Student: The target is a glutaredoxin domain-containing protein from Bacillus: MKKIITVYGSDNCQFCIMLKIWLEKNGIKYAMKDVNQNDVKIEFQTYNAQGIPLIIIKDLETRTEQKIVGFNEERLKNAIIK

The starting nanobody is: QVQLQESGGGLVQPGGSLRLSCAASGFTFSDSMMSWVRQAPGEGREWVSSIGSSGKYTYYADSVKGRFTIARDNVKNTLYLLMDSLKSDDTAVYYCARLGDDGYGSSSAFDSWGQGTQVTVSS

The two are predicted to dock like this:
Amino acid sequence: MKKIITVYGSDNCQFCIMLKIWLEKNGIKYAMKDVNQNDVKIEFQTYNAQGIPLIIIKDLETRTEQKIVGFNEERLKNAIIK
Amino acid sequence: QVQLQESGGGLVQPGGSLRLSCAASGFTFSDSMMSWVRQAPGEGREWVSSIGSSGKYTYYADSVKGRFTIARDNVKNTLYLLMDSLKSDDTAVYYCARLGDDGYGSSSAFDSWGQGTQVTVSS
Repeated sequence: MKKIITVYGSDNCQFCIMLKIWLEKNGIKYAMKDVNQNDVKIEFQTYNAQGIPLIIIKDLETRTEQKIVGFNEERLKNAIIK
Repeated sequence: QVQLQESGGGLVQPGGSLRLSCAASGFTFSDSMMSWVRQAPGEGREWVSSIGSSGKYTYYADSVKGRFTIARDNVKNTLYLLMDSLKSDDTAVYYCARLGDDGYGSSSAFDSWGQGTQVTVSS
């Protein structure tokens, strides 16, 4: 069943670019939020993340939320696909 | 100790081709995501391309997409960058780099770097 994936990032961030490519190659739908926009920046800051990309994975069946900071293929695969 | 040694740089004419190699030792190469990063004179470092540990996924900056090909040989522990259709803007020192645990927002995510190999594209 479905997970809602939100990505906080920027178009000039190399790891954000890699993440978008990986998600798209795996057919994973996601919402991109640009941290250069003021309202998004405020929202992003509430997570106290070390940097971008920040990936928020909401599992609608278990009503849980997972936070991943940065791009790591294996962690993303384990969190989203398996 | 992690060691990365780039080779294959040189002087080429615009439109030319060049293949860079990076010999890796001191770590399990097949478990690591690897990258090429370049630095032109007076510029900051610019990410060029990355490849996942198995080689299944490849990633390219827009400036090189369609012209450069990243590859790896996990038997020989070697990373490659095939550069075609070279332009003067590609002139830089090219570094082989290992991505650490997670990539976010900074070059500090690359925890190991080679010494670099010079690529010069001149008319």

Where do they meet?

Tutor: Numbering each chain sequentially, the binder's CDR2 lies against target helix residues Met18, Trp22 and Glu73. CDR3 covers target Phe15 and the loops around Ile52 and Phe71. All structures and binding effects here are predictions, and experiments might disagree.

Student: What do Y59F and G105D do together?

Tutor: That design is expected to be a much weaker binder than the start, our reference. In CDR2, Tyr59 rests against target Met18, Ile21, Trp22 and Phe71 and hydrogen-bonds to Glu73. Phenylalanine lacks its hydroxyl, while Asp105 adds charge where CDR3 meets the target's Ile52 backbone. No reliable pose emerges, and either mutation could be responsible.

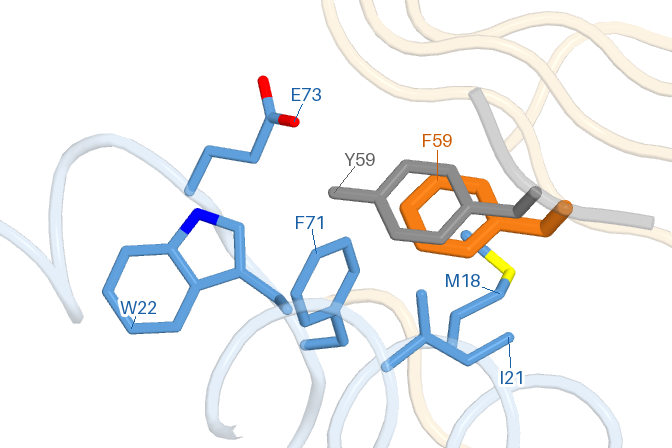
Y59F near target Met18, Trp22 and Glu73, with the old side chain gray, the new orange and target residues blue. In every panel, a dashed line is a polar contact in that particular model; only those that persist from model to model count as bonds in the text.

Student: And G103V alone?

Tutor: A weaker binder is expected. Gly103 in CDR3 makes a backbone hydrogen bond with target Phe71. Valine's placement is uncertain, but this close approach probably suits glycine's small size and flexibility.

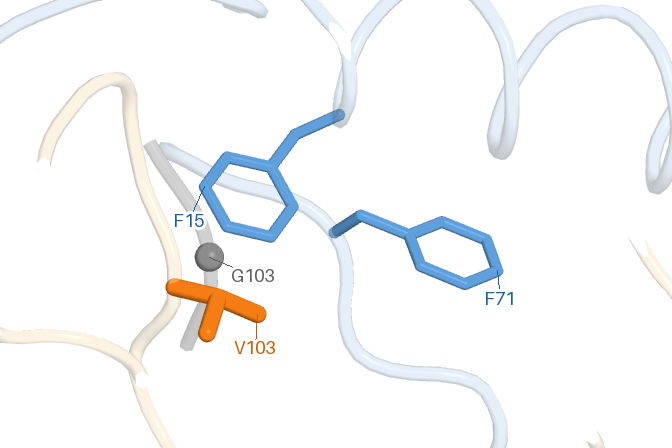
G103V beside target Phe15 and Phe71.

Student: How about D102Y with F110L, both in CDR3?

Tutor: The expectation is a far weaker binder. Tyrosine cannot replace Asp102's salt bridge to target Arg75, and leucine removes the ring lying against target Gln14 and Phe15. The new contacts are uncertain.

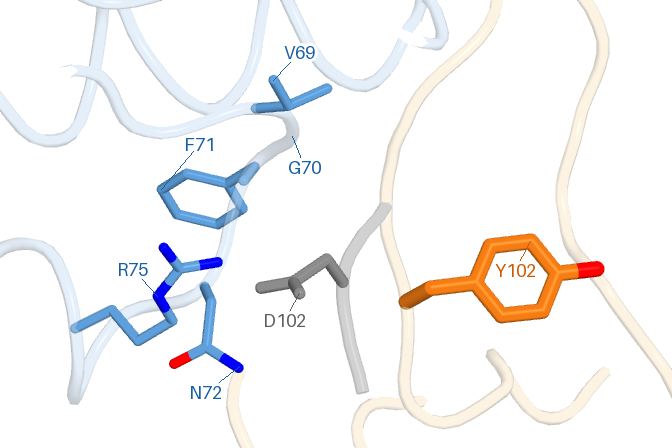
D102Y near target Asn72 and Arg75.

Student: What about Y57Q and Y104V?

Tutor: This pair is also expected to bind much more weakly. In CDR2, Tyr57 touches target Trp22, Lys25 and Glu73 and hydrogen-bonds to Asn26. In CDR3, Tyr104 meets target Gln50, Val69 and Gly70. Smaller replacements may cover these patches poorly, though no dependable pose shows it.

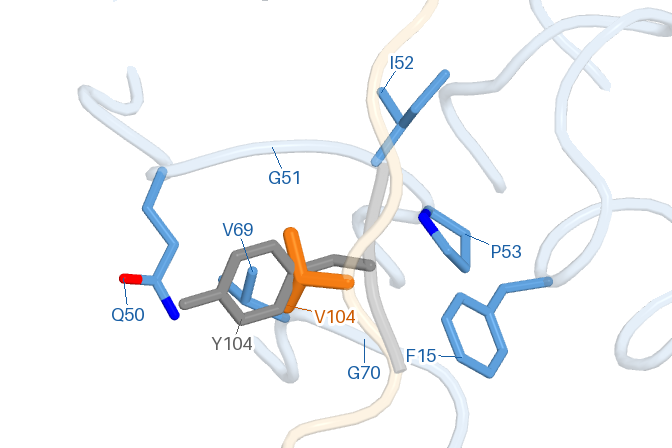
Y104V near target Gln50, Val69 and Gly70.

Student: What comes of K56D with G105E?

Tutor: It is expected to be a stronger binder, and becomes the reference. Glu105 keeps glycine's backbone bond to target Ile52, touches Cys13 and hydrogen-bonds to the Gln14 backbone. CDR2 position 56 has no steady contact before or after, which points toward Glu105 without isolating it. Evidently position 105 can accept a negative charge.

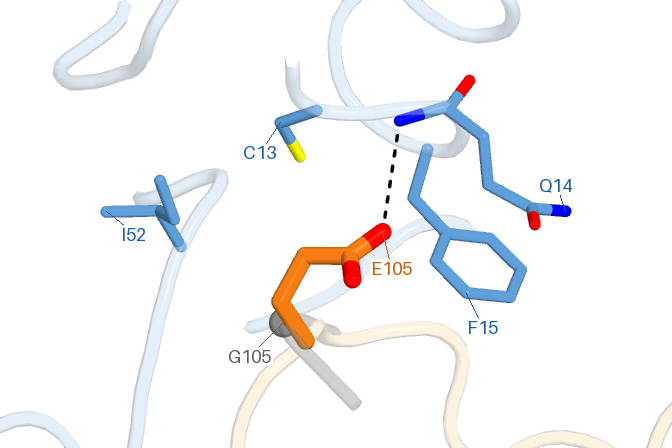
G105E beside target Cys13, Gln14 and Ile52.

Student: And L99R plus G103L?

Tutor: Expect a much weaker binder, with no trustworthy pose. Leu99 in CDR3 sits against target Phe15, a nonpolar surface that probably suits charged arginine poorly. Leu103 may also crowd the backbone bond to target Phe71.

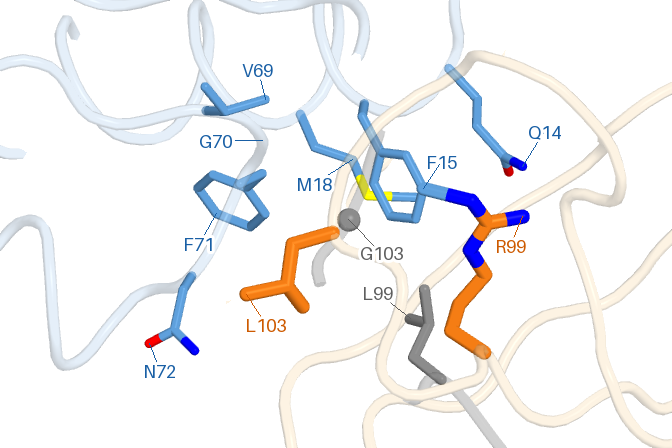
G103L and L99R near target Phe15, Met18 and Phe71.

Student: How do G52E and F110M fare?

Tutor: They are expected to give a far weaker binder. Gly52 in CDR2 just grazes target Glu73, so glutamate could bring like charges together. Methionine replaces the ring touching target Gln14. Without a clear pose, both explanations remain tentative.

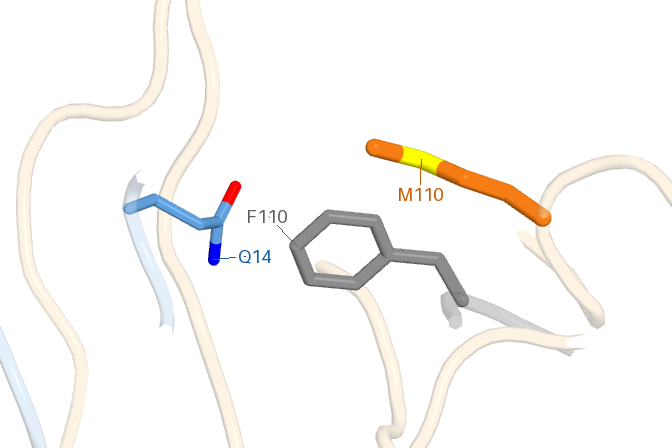
F110M near target Gln14, overlaid on the reference pose.

Student: What about Y57F with S106I?

Tutor: Much weaker binding is predicted. Both mutations remove hydroxyls: Tyr57 hydrogen-bonds to target Asn26, and Ser106 in CDR3 to the target's Gln50 backbone. Losing those bonds is a plausible cause, although the new arrangement is unresolved.

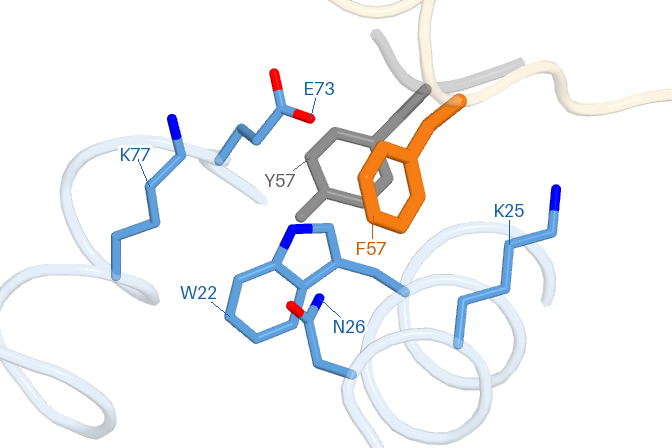
Y57F near target Trp22, Lys25 and Asn26.

Student: What does M33H do in CDR1?

Tutor: A stronger binder is expected, so His33 joins the reference. Methionine lies against target Phe71 and Glu73, whereas histidine only brushes those and Met18. Binder Phe110 also regains contact with target Phe15. A polar ring may suit the nearby glutamate, but these light contacts do not clearly explain the gain.

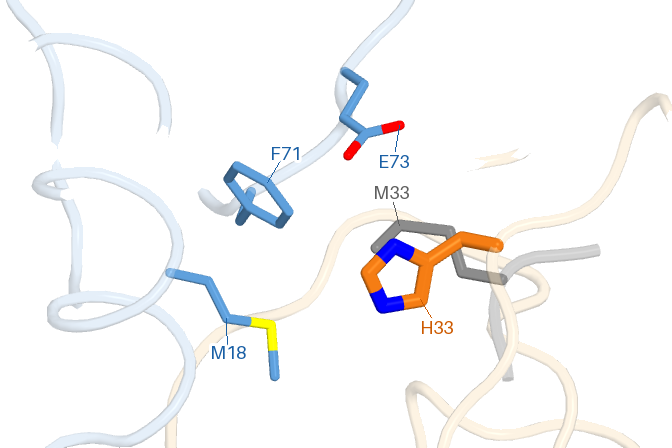
M33H beside target Met18, Phe71 and Glu73.

Student: And D102K with G103Y?

Tutor: That is expected to be a far weaker binder, and it cannot be placed reliably. Asp102 hydrogen-bonds to target Asn72 and pairs with Arg75, which lysine would probably repel. Tyrosine meanwhile adds bulk at the close approach to target Phe71.

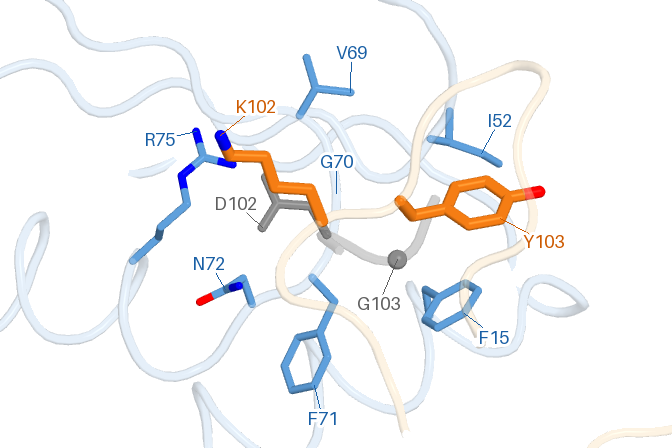
D102K and G103Y near target Phe71, Asn72 and Arg75, overlaid on the reference pose.

Student: What happens with Y57R alone?

Tutor: The prediction is a much weaker binder. Tyr57 lies against target Trp22 and Lys25 and bonds to Asn26. Arginine's position is uncertain, but losing the aromatic ring and bringing positive charge near that lysine could both hurt.

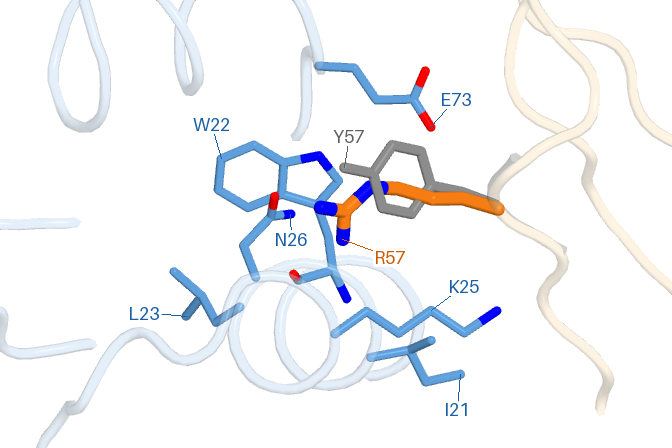
Y57R near target Trp22, Lys25 and Asn26, overlaid on the reference pose.

Student: How about H33M with G103Y?

Tutor: This too is expected to bind far more weakly. Met33 now rests on target Met18 and Phe71, and Tyr103 keeps the backbone bond while touching target Phe15, Phe71 and Asn72. Binder Phe110 loses its Phe15 contact. The contacts hardly explain so large a drop; undoing His33 and straining CDR3 may both contribute.

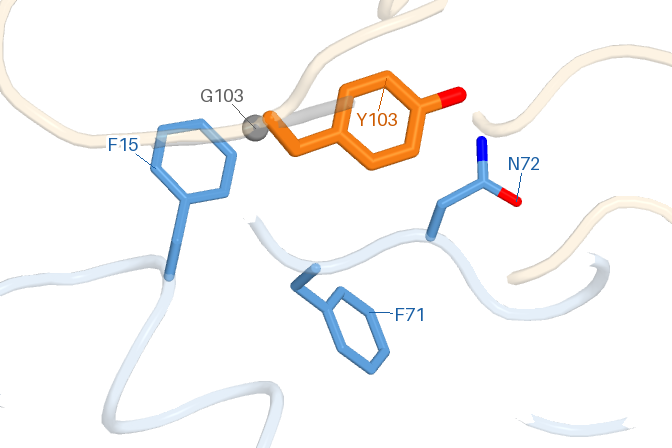
G103Y beside target Phe15, Phe71 and Asn72.

Student: What do Y104L and E105S give?

Tutor: They are expected to make a stronger binder, and both carry forward. Leu104 gives up target Gln50, keeps Gly51 and Val69, and adds Ile52 and Gly70. Ser105 retains the Ile52 backbone bond, touches target Cys13 and hydrogen-bonds to the backbones of Gln14 and Phe15. A small hydroxyl plausibly suits the exposed backbone at the start of that helix. Binder Tyr57 also switches its hydrogen bond from target Asn26 to Glu74, so the credit cannot be assigned to one change.

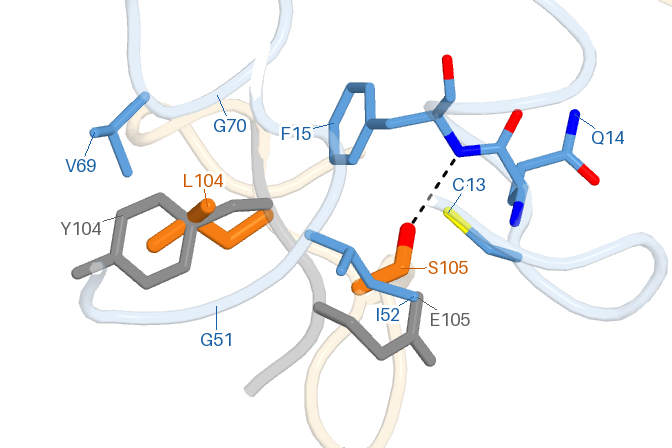
Y104L and E105S among target Cys13, Gln14, Phe15, Ile52 and Val69.

Student: And S50G in CDR2?

Tutor: A much weaker binder is expected. Ser50 touches target Met18, while glycine makes no lasting contact, and binder Ala109 loses touch with target Gln14. Removing even this small side chain may leave a gap or loosen the binding surface.

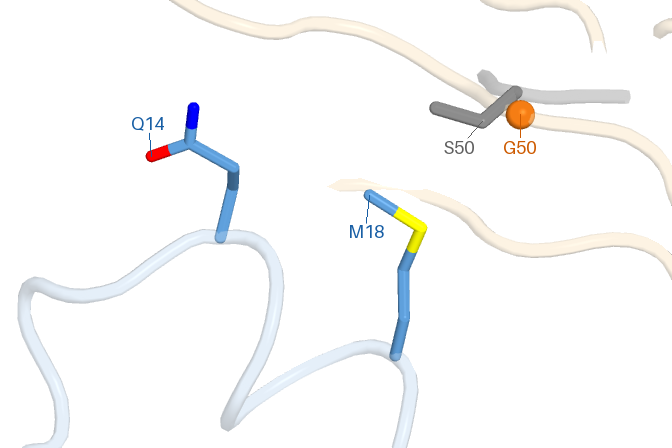
S50G near target Gln14 and Met18.

Student: What about G100M with F110Y?

Tutor: This design is expected to be a stronger binder, and becomes the reference. In CDR3, Gly100 scarcely reaches target Phe15, whereas methionine settles against its ring. Tyr110 touches target Gln14 more lightly than phenylalanine does. The added nonpolar contact seems the likelier cause, though neither mutation appears alone.

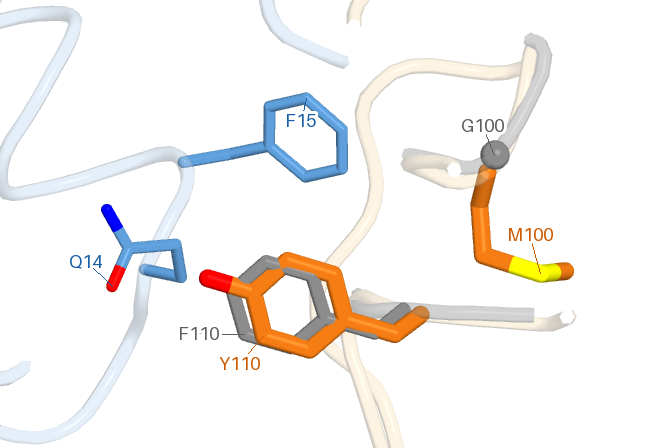
F110Y and G100M beside target Gln14 and Phe15.

Student: How does Y59V with G103H compare?

Tutor: It is predicted to be a far weaker binder, without a dependable pose. Valine is probably too short to span Tyr59's patch on target Met18, Ile21, Trp22 and Phe71, and its side chain cannot hydrogen-bond to Glu73. Histidine may also crowd the approach to Phe71.

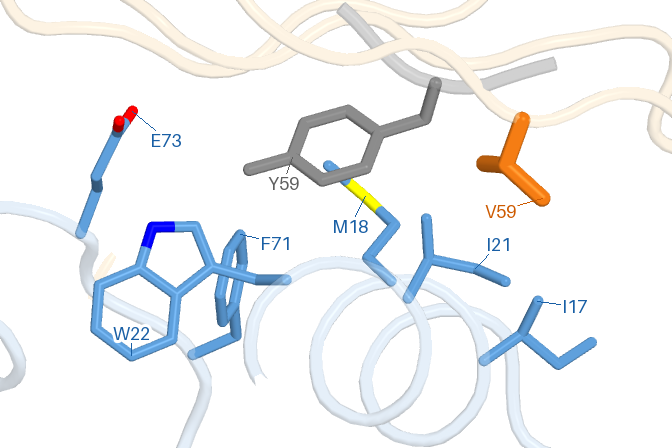
Y59V near target Met18, Ile21, Trp22 and Glu73.

Student: And S50R with Y59F?

Tutor: Here the expectation is a much weaker binder. Arginine puts a long, charged side chain where serine meets target Met18, and Phe59 lacks the hydroxyl for target Glu73. Either could matter, and the resulting pose is uncertain.

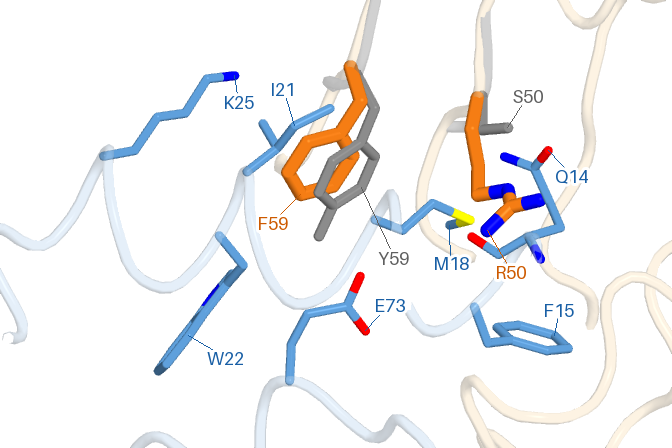
Y59F and S50R near target Met18 and Glu73, overlaid on the reference pose.

Student: What about Y57F with G103F?

Tutor: Far weaker binding is expected. Phe57 cannot make tyrosine's hydrogen bond to target Glu74, and Phe103 may disturb the backbone pairing with target Phe71. No reliable structure distinguishes those possibilities.

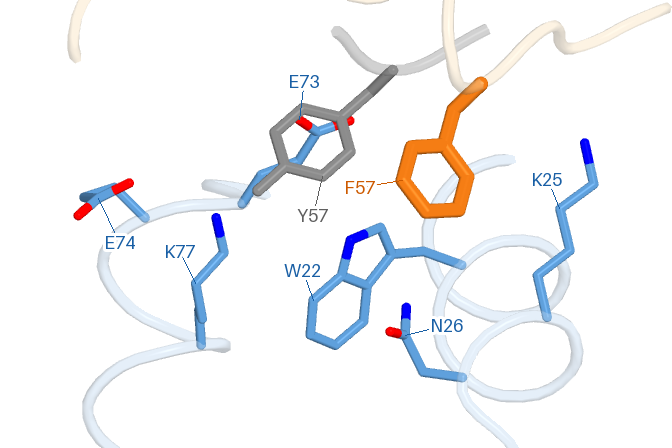
Y57F near target Trp22, Glu73 and Glu74.

Student: Which design comes out best overall?

Tutor: The one carrying M33H, K56D, G100M, Y104L, G105S and F110Y relative to the start. It is expected to be a much stronger binder, and its interface is confidently modelled.

Its sequence is: QVQLQESGGGLVQPGGSLRLSCAASGFTFSDSHMSWVRQAPGEGREWVSSIGSSGDYTYYADSVKGRFTIARDNVKNTLYLLMDSLKSDDTAVYYCARLMDDGLSSSSAYDSWGQGTQVTVSS

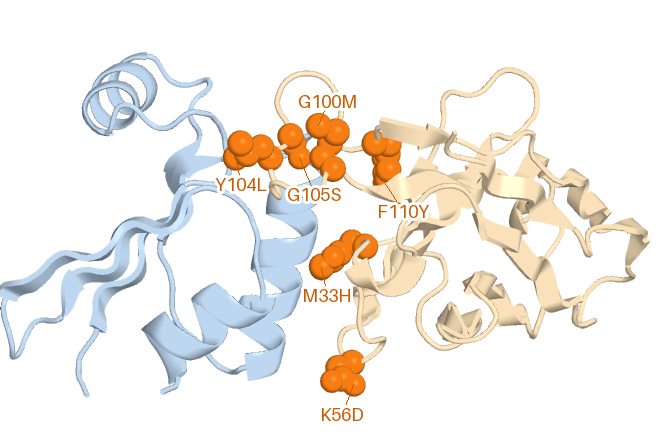
The final complex, with the target pale blue, the binder pale orange and side chains differing from the start as orange spheres.

Student: So what does this target want from a binder?

Tutor: Along the target's helices, the predictions favor binder Tyr57 and Tyr59, whose rings cover the surface around Trp22 while hydrogen-bonding to Glu74 and Glu73, respectively. Binder His33 also bonds to Glu73 in the final model, and small Ser50 sits against target Met18.

In CDR3, they favor nonpolar Leu99 and Met100 on target Phe15, Leu104 against target Ile52 and Val69, and Gly103 and Ser105 bonding to the target's backbone.

They argue most directly against valine at binder position 103, arginine at 57 and glycine at 50. Other bulky residues at 103, loss of either CDR2 tyrosine hydroxyl at the interface, and arginine at 50 or 99 also look unfavorable, though that evidence comes from paired mutations.